Q: What is the target, and where does the binder sit on it?

A: It is a bacterial UspA domain protein, of the universal stress protein family. The site spans strands and loops toward the end of the sequence, along with parts of neighbouring helices.

Q: The target sequence is: MKILVGYERSKEGKHVMDIAIKHAKAWDGKIFLATSLFGGVEMEKDELEKAEKILKEAKETLDAEGIECETHVLVRGLEPGEDLVSFAKEKEVDEIIIGVKSKSKVGKLLFGSNAQFVILNAPCPVMTVKKQ

The starting design, a 79-residue minibinder, is: MIEIRLIKLDKPYKSQEEAAKDPEVKKAVKEALEEFEKEPDIIPVPFLGKDGILRVGIANKNIKIPDAEEFIKKVLESE

Predicted structure:
Amino acid sequence: MKILVGYERSKEGKHVMDIAIKHAKAWDGKIFLATSLFGGVEMEKDELEKAEKILKEAKETLDAEGIECETHVLVRGLEPGEDLVSFAKEKEVDEIIIGVKSKSKVGKLLFGSNAQFVILNAPCPVMTVKKQ
Amino acid sequence: MIEIRLIKLDKPYKSQEEAAKDPEVKKAVKEALEEFEKEPDIIPVPFLGKDGILRVGIANKNIKIPDAEEFIKKVLESE
């Protein structure tokens, strides 16, 4: 089973990782850790290096859990949701896990535009994880 | 806009068929479908891992997932 994790550059991604670890163990899955950078000719080298370091550190956590993992920094001039959907098609992943910011209202939960795009356009099921 | 939390009942199931017979699963699936009433293009998708825990994801209904459609039918018919 191939699992794509849309990984954020913040420590708030720890909860998403905890869920991803449980899913990978429950299905003997491989994890693709991906983060999307809106790049261009003016993207700073420092931003790319920071993203690579964050993903490398997250990969070390998965390696310690015995989980097969690849890391990918996506720099394709796409919005984050579009990047994840395109990557999911390319790798033929079986599941996408993403963190979502929900605005709690009585009787409703709201997705941001990137999360909604992924849910509506992904070639596979999507697991959403509420960020803390 | 809709979010479905993971449906985690902390009960192990041997199969999706066994899970579909559980009234608590039926209640959770019905509540999820009611939340989807305003988003008819989305369906819940069950995941049953080797830990026996049922988890539920979200998919666009244009993605053909026969097992998810069958599971939902079994849950709704298990009266």

How do they fit together?

A: All structures and binding outcomes here are computer predictions, not measurements. The binder's first strand lies against target Leu109 and Phe111. Its second and third strands cover a surface running from target His23 and Trp27 to Ile119 and Leu120. Each mutant is compared with the parent, meaning the best design so far.

Q: What does E3I/L48S do?

A: It is expected to hurt. In the parent, Glu3 on the binder's first strand rests against target Leu109, and binder loop residue Leu48 grazes target Trp27. The mutant cannot be placed reliably, so its contacts are unknown.

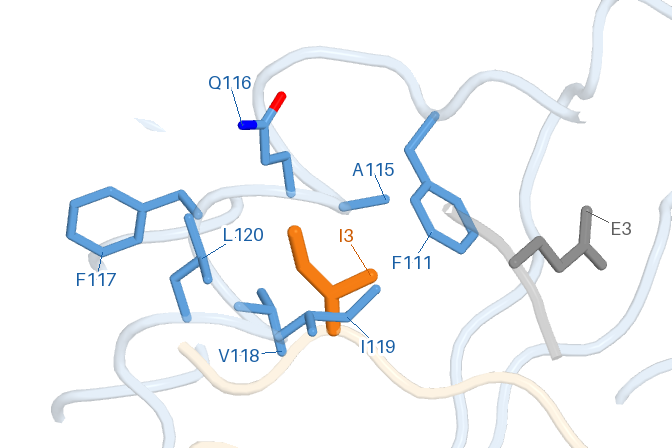
E3I overlaid on the parent's pose near target Phe111, Gln116 and Ile119, with the old side chain gray, the new one orange and target residues blue. The close-ups each come from a single predicted structure, whose polar contacts are dashed; the text counts only contacts that most of the models share.

Q: And R5D?

A: Predicted binding is about the same, so the parent stays. Neither side chain makes a lasting target contact from this loop. Elsewhere, binder Met1 leaves target Leu110, while the gains include a hydrogen bond from binder Asn60 to the backbone of target Ala122.

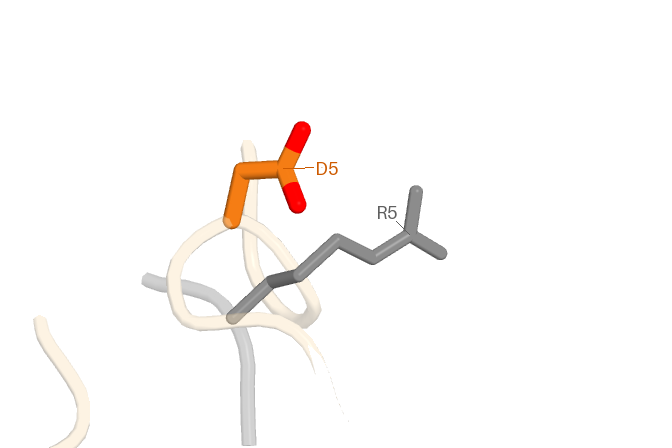
R5D, with the parent overlaid on the mutant's pose and no target residue near enough to draw.

Q: How does M1E/D51T fare?

A: The pair should hurt binding. Binder Met1 lies against target Leu110, and binder Asp51 only brushes target Ala26. Glutamate may suit a leucine neighbour poorly, but without a dependable pose for the mutant, that remains a guess.

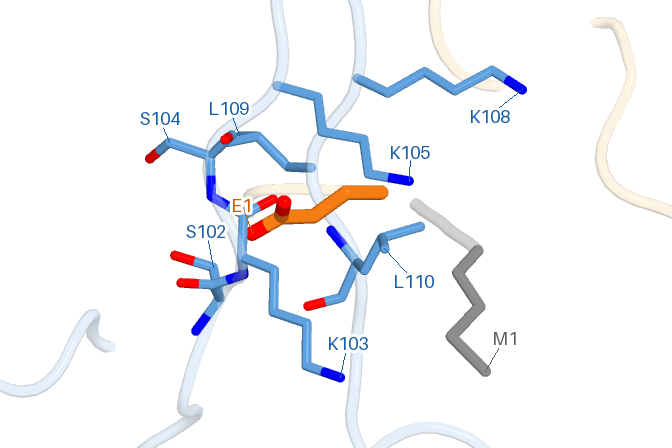
M1E overlaid on the parent's pose, near target Lys103, Lys108 and Leu110.

Q: What about E3T/V45F?

A: This is predicted to hurt. Binder Glu3 starts against target Leu109, and Val45, on the binder's second strand, against target Pro125. Phenylalanine might crowd that spot, though the mutant has no clear placement and either replacement could be responsible.

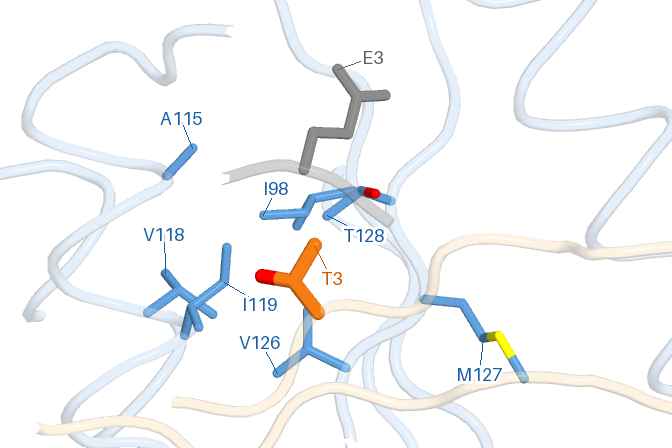
E3T overlaid on the parent's pose, with target Ile119, Val126 and Thr128.

Q: What happens with M1F/N60F?

A: The expectation is that it hurts. Besides changing the residue that meets target Leu110, it removes Asn60 from the binder's third strand, where it touches target Leu120 and hydrogen-bonds to its backbone. A phenylalanine side chain cannot make that bond, and no reliable pose emerges.

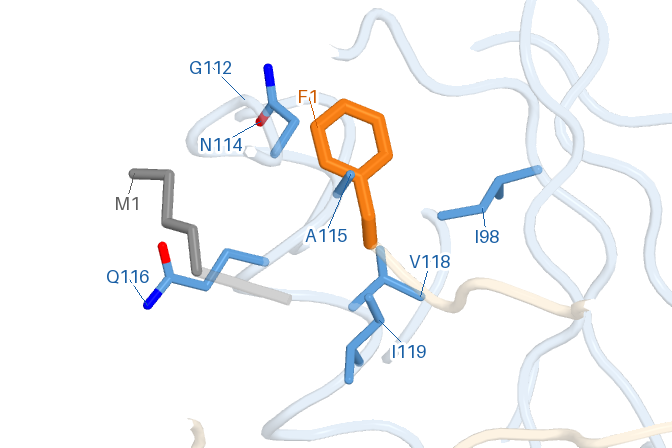
M1F overlaid on the parent's pose, near target Asn114, Gln116 and Ile119.

Q: And I2V/D51M?

A: It is likely to hurt. Valine shortens binder Ile2, which leans on target Phe111, while methionine replaces a loop charge at the fringe of target Ala26. Lost nonpolar contact is plausible, but the mutant's position is too uncertain to confirm it.

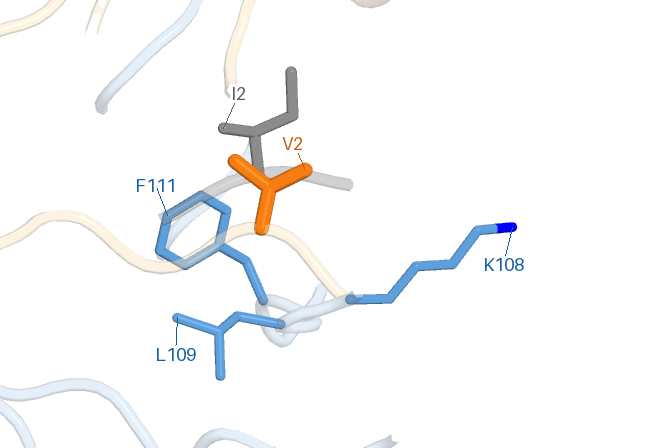
I2V overlaid on the parent's pose, beside target Lys108, Leu109 and Phe111.

Q: What comes of L6V/V56I/G57L/P66E?

A: Together they are expected to hurt. Binder Leu6 skims target Ile19, binder Val56 and Gly57 skim target Met127, and binder Pro66 has no regular partner. The glycine also borders target Val126 and may leave little room for leucine, but there is no trustworthy mutant pose to check.

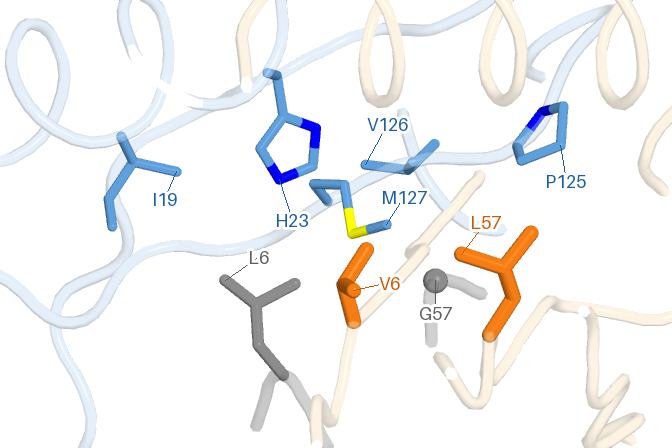
L6V and G57L overlaid on the parent's pose, with target Ile19, Val126 and Met127.

Q: How about Q16K/I63V?

A: This is expected to help, and it becomes the parent. Binder position 16, in the first helix, has no stable target contact either way, and binder Val63 lies against target Pro123 and Cys124 as isoleucine did. Elsewhere, binder Ile2 gains a backbone hydrogen bond with target Phe111, and binder Leu6 and Arg55 reach target Leu109 and Met127, respectively. The smaller loop residue may let the binder settle, but neither replacement is isolated.

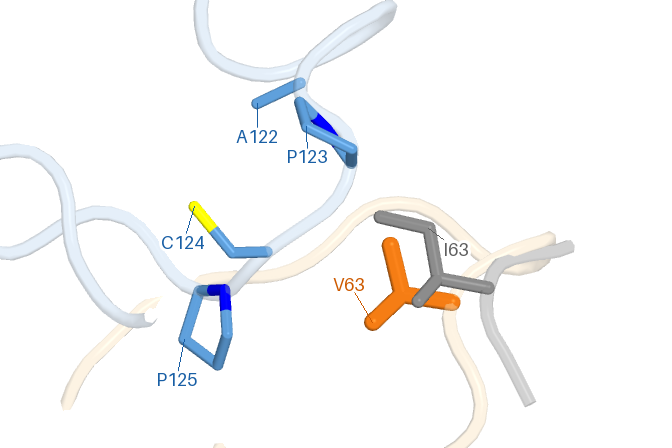
I63V beside target Ala122, Pro123, Cys124 and Pro125.

Q: What does R5D/E39Y/I43K/D67E do?

A: The set is predicted to help, and all four carry forward. Binder position 5 now touches target Lys108, so exchanging a positive charge for a negative one may suit it, although R5D alone made no clear difference earlier. The other three make no consistent target contact. Binder Ile42 and Ile65 pick up target Ile119 and Pro125, respectively, while binder Ile2 and Asn60 give up some contacts, leaving the cause unclear.

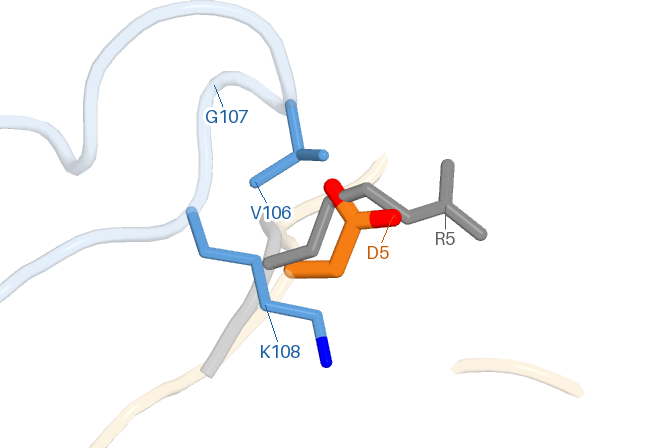
R5D beside target Val106, Gly107 and Lys108.

Q: And I58T/V63M?

A: That should hurt a great deal. Ile58, on the binder's third strand, nestles against target Phe111 and Ile119 and pairs its backbone with target Val126. Smaller, polar threonine probably suits this greasy patch poorly, and methionine may be too long beside target Pro123. The mutant has no convincing pose.

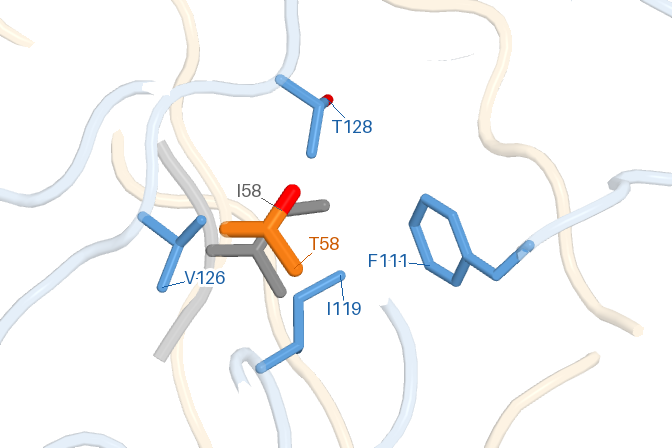
I58T among target Phe111, Ile119, Val126 and Thr128.

Q: What is the effect of F47Y?

A: It is expected to hurt. Phe47, on the binder's second strand, contacts target Trp27, Pro125 and Met127. Tyrosine loses the proline, and binder Arg55 loses target Trp27. The added hydroxyl may nudge the ring out of a largely nonpolar seat.

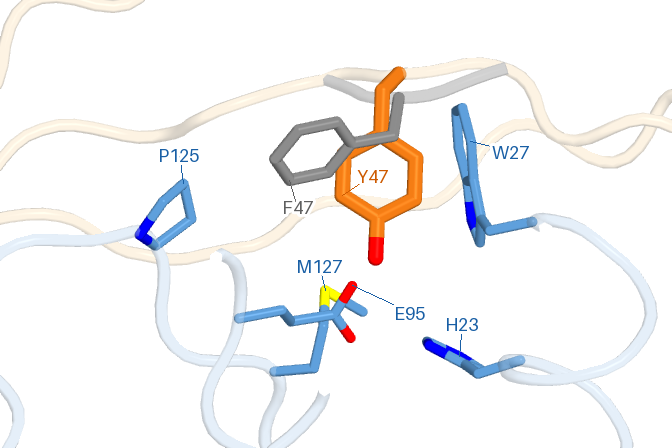
F47Y with target Trp27, Pro125 and Met127.

Q: What about N60L?

A: By prediction, it hurts severely. In the parent, binder Asn60 hydrogen-bonds to the backbone of target Leu120 and Ala122. Leucine is similar in size but lacks the amide, and the mutant cannot be placed with confidence, which suggests those bonds help anchor the binder.

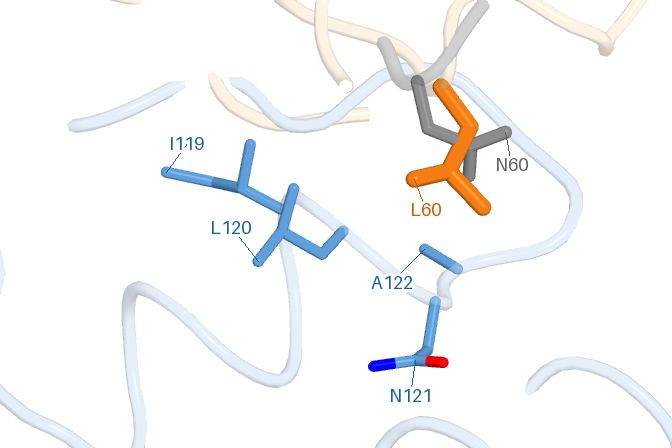
N60L overlaid on the parent's pose, near target Leu120, Asn121 and Ala122.

Q: How does L48I/V56I turn out?

A: It should help, and both replacements join the parent. Before and after, binder position 48 only grazes target Trp27, and binder position 56 target Met127. Binder Asp51 gains contact with target Ala26. The isoleucines might steady the binder's own fold, but the contacts explain little.

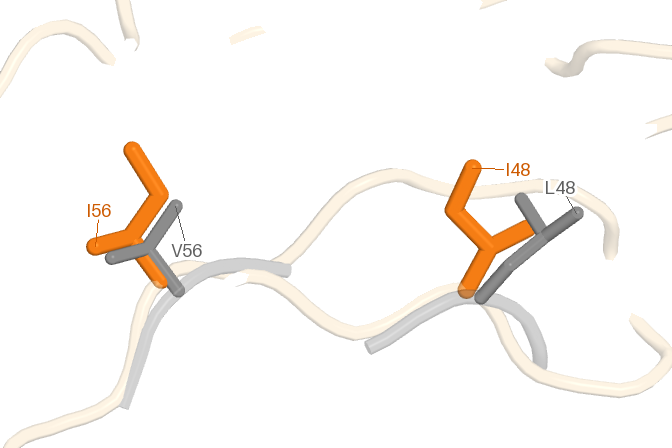
L48I and V56I, with no target residue close enough to show.

Q: And I2V/F47V?

A: These are predicted to hurt. Binder Val2 loses isoleucine's contacts with target Phe111 and Gln116, including the backbone bond to Phe111, and merely brushes target Leu109. Binder Val47 keeps target Trp27 but no longer reaches Pro125 or Met127. Both valines may be too short, though their effects cannot be separated.

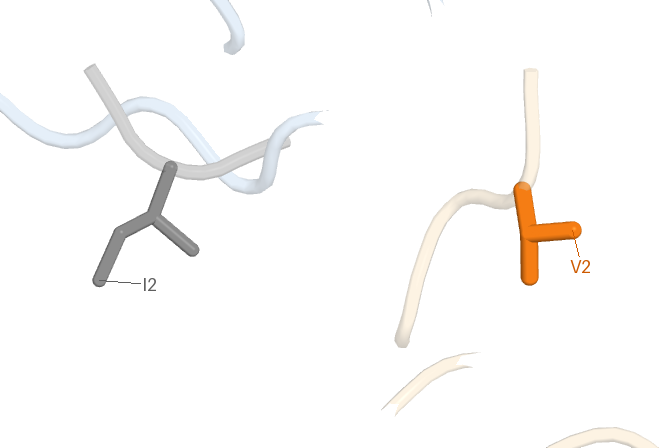
I2V, with the parent overlaid on the mutant's pose and no target residue within drawing range.

Q: What does D41S/I58V do?

A: It is expected to hurt badly. Binder loop position 41 stays at the fringe of target Leu120. Binder Val58 retains target Ile119 and the backbone bond with target Val126, but loses target Phe111. That gap may be the larger problem, though binder Asp51 and Arg55 also shed contacts.

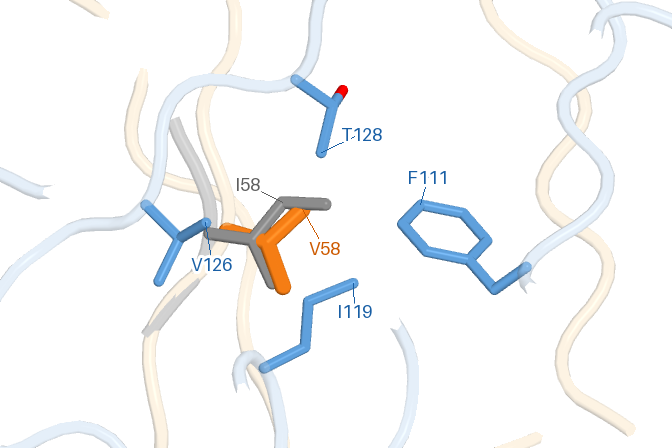
I58V with target Phe111, Ile119 and Val126.

Q: What happens with L6V/E24K/R55Y/I58L?

A: The combination should hurt greatly. Binder Val6 loses a faint touch on target Leu109, and binder position 24 stays out of the interface. Binder Tyr55 keeps arginine's neighbours but loses its hydrogen bond to target His23. Binder Leu58 keeps isoleucine's partners, yet the whole binder shifts, and its Ile2 loses the backbone bond with target Phe111. No single replacement can be blamed.

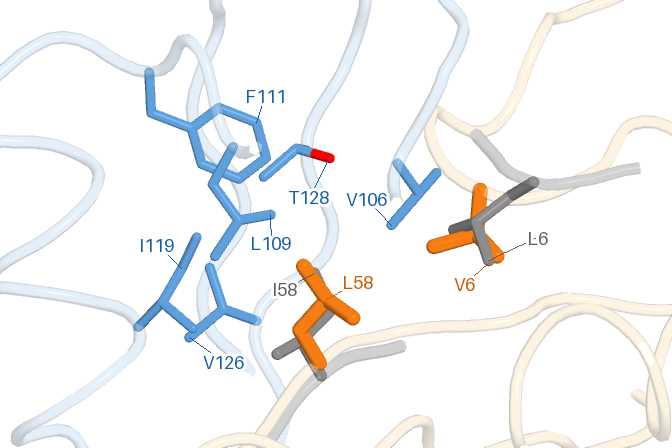
I58L and L6V with target Leu109, Phe111, Ile119 and Val126.

Q: How about E3I/I58P?

A: The prediction is that it hurts sharply. In this parent, binder Glu3 forms a salt bridge with target Lys103, which isoleucine cannot do. Proline at binder position 58 lacks a backbone NH and fits strands poorly, so it may disrupt pairing with target Val126. The mutant's placement is unresolved.

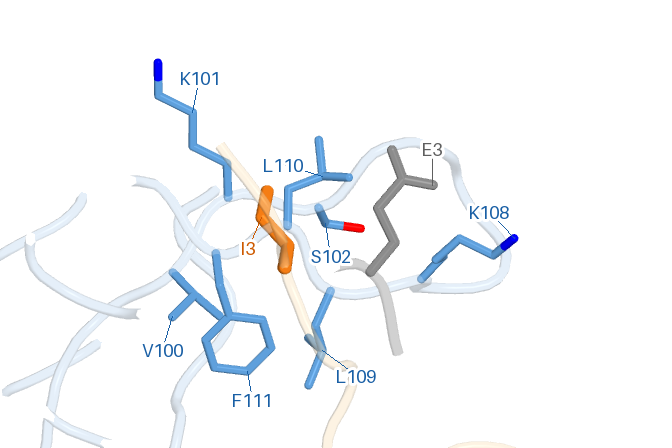
E3I overlaid on the parent's pose, near target Leu109, Leu110 and Phe111.

Q: And E34K?

A: It is expected to help, and it is kept. Neither glutamate nor lysine holds a target contact from this spot in the binder's second helix. Binder Ile42 gains contact with target Leu120, but how the charge reversal produces the benefit is unexplained.

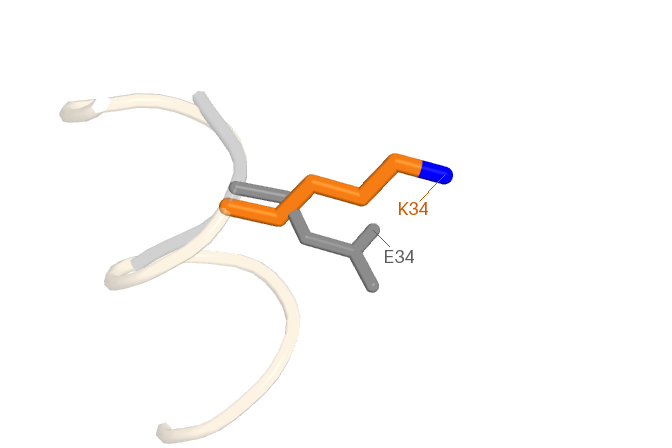
E34K, with no target residue near enough to appear.

Q: What comes of K50L/V63I?

A: It is predicted to hurt heavily. Binder Leu50 keeps the loop's backbone bond with target Ala26 and reaches target Trp27, but gives up lysine's salt bridge with target Asp28. Binder Ile63 still meets target Pro123 and Cys124, while binder Asn60 loses its backbone bond with target Ile119. The lost charge pair, the return to isoleucine, or both could matter.

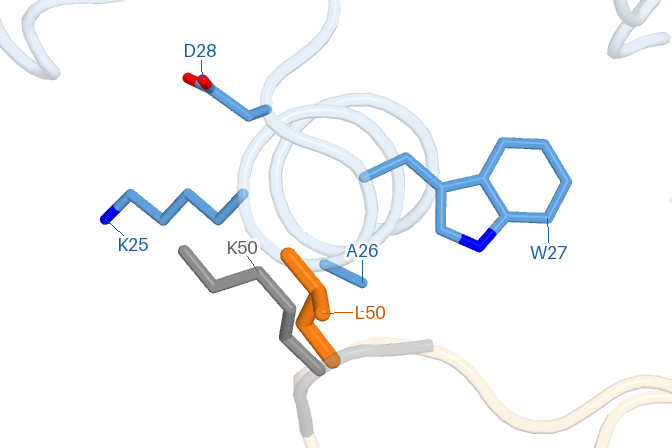
K50L beside target Lys25, Ala26, Trp27 and Asp28.

Q: Which design is best overall?

A: The one carrying R5D/Q16K/E34K/E39Y/I43K/L48I/V56I/I63V/D67E, whose predicted binding is far better than the starting design's, with a confidently modelled interface. Its sequence is: MIEIDLIKLDKPYKSKEEAAKDPEVKKAVKEALKEFEKYPDIKPVPFIGKDGILRIGIANKNVKIPEAEEFIKKVLESE

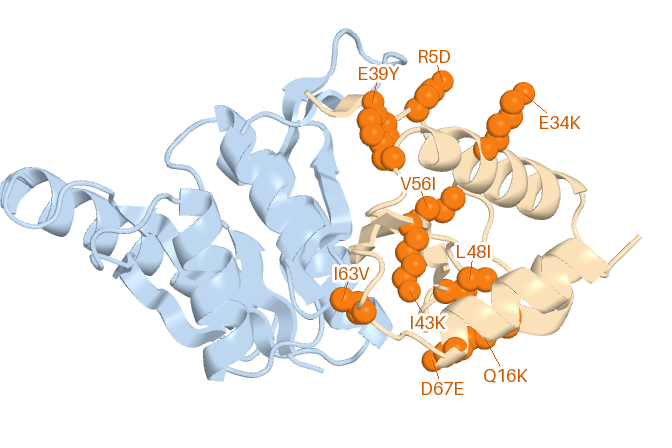
The final complex, with the target pale blue, the binder pale orange and side chains that differ from the start as orange spheres.

Q: So what does this target want from a binder?

A: The predictions favor strands that pair with the target's backbone and cover its nonpolar surface. Binder Ile2, Ile4 and Ile58 make backbone hydrogen bonds with target Phe111, Leu109 and Val126, respectively, and all gather around the phenylalanine. Isoleucine looks preferable at binder position 58, since every mutant changing it fares far worse, though always with other replacements present. Binder Phe47 supplies a nonpolar ring against target Trp27 and Met127, while binder Ile42, Val45, Val63 and Ile65 provide aliphatic cover between target Ile119 and Pro125.

Around that core, the favored polar residues have specific partners: binder Asn60 for the backbone of target Leu120 and Ala122, binder Lys50 for target Asp28, and binder Glu3 for target Lys103. The clearest things to avoid are leucine at binder position 60 and tyrosine at 47, each unfavorable on its own. Combined replacements also argue against shortening the core side chains, putting proline in a pairing strand or removing the salt bridges. The predicted gains come from keeping that core intact while changing residues at its rim or away from the target.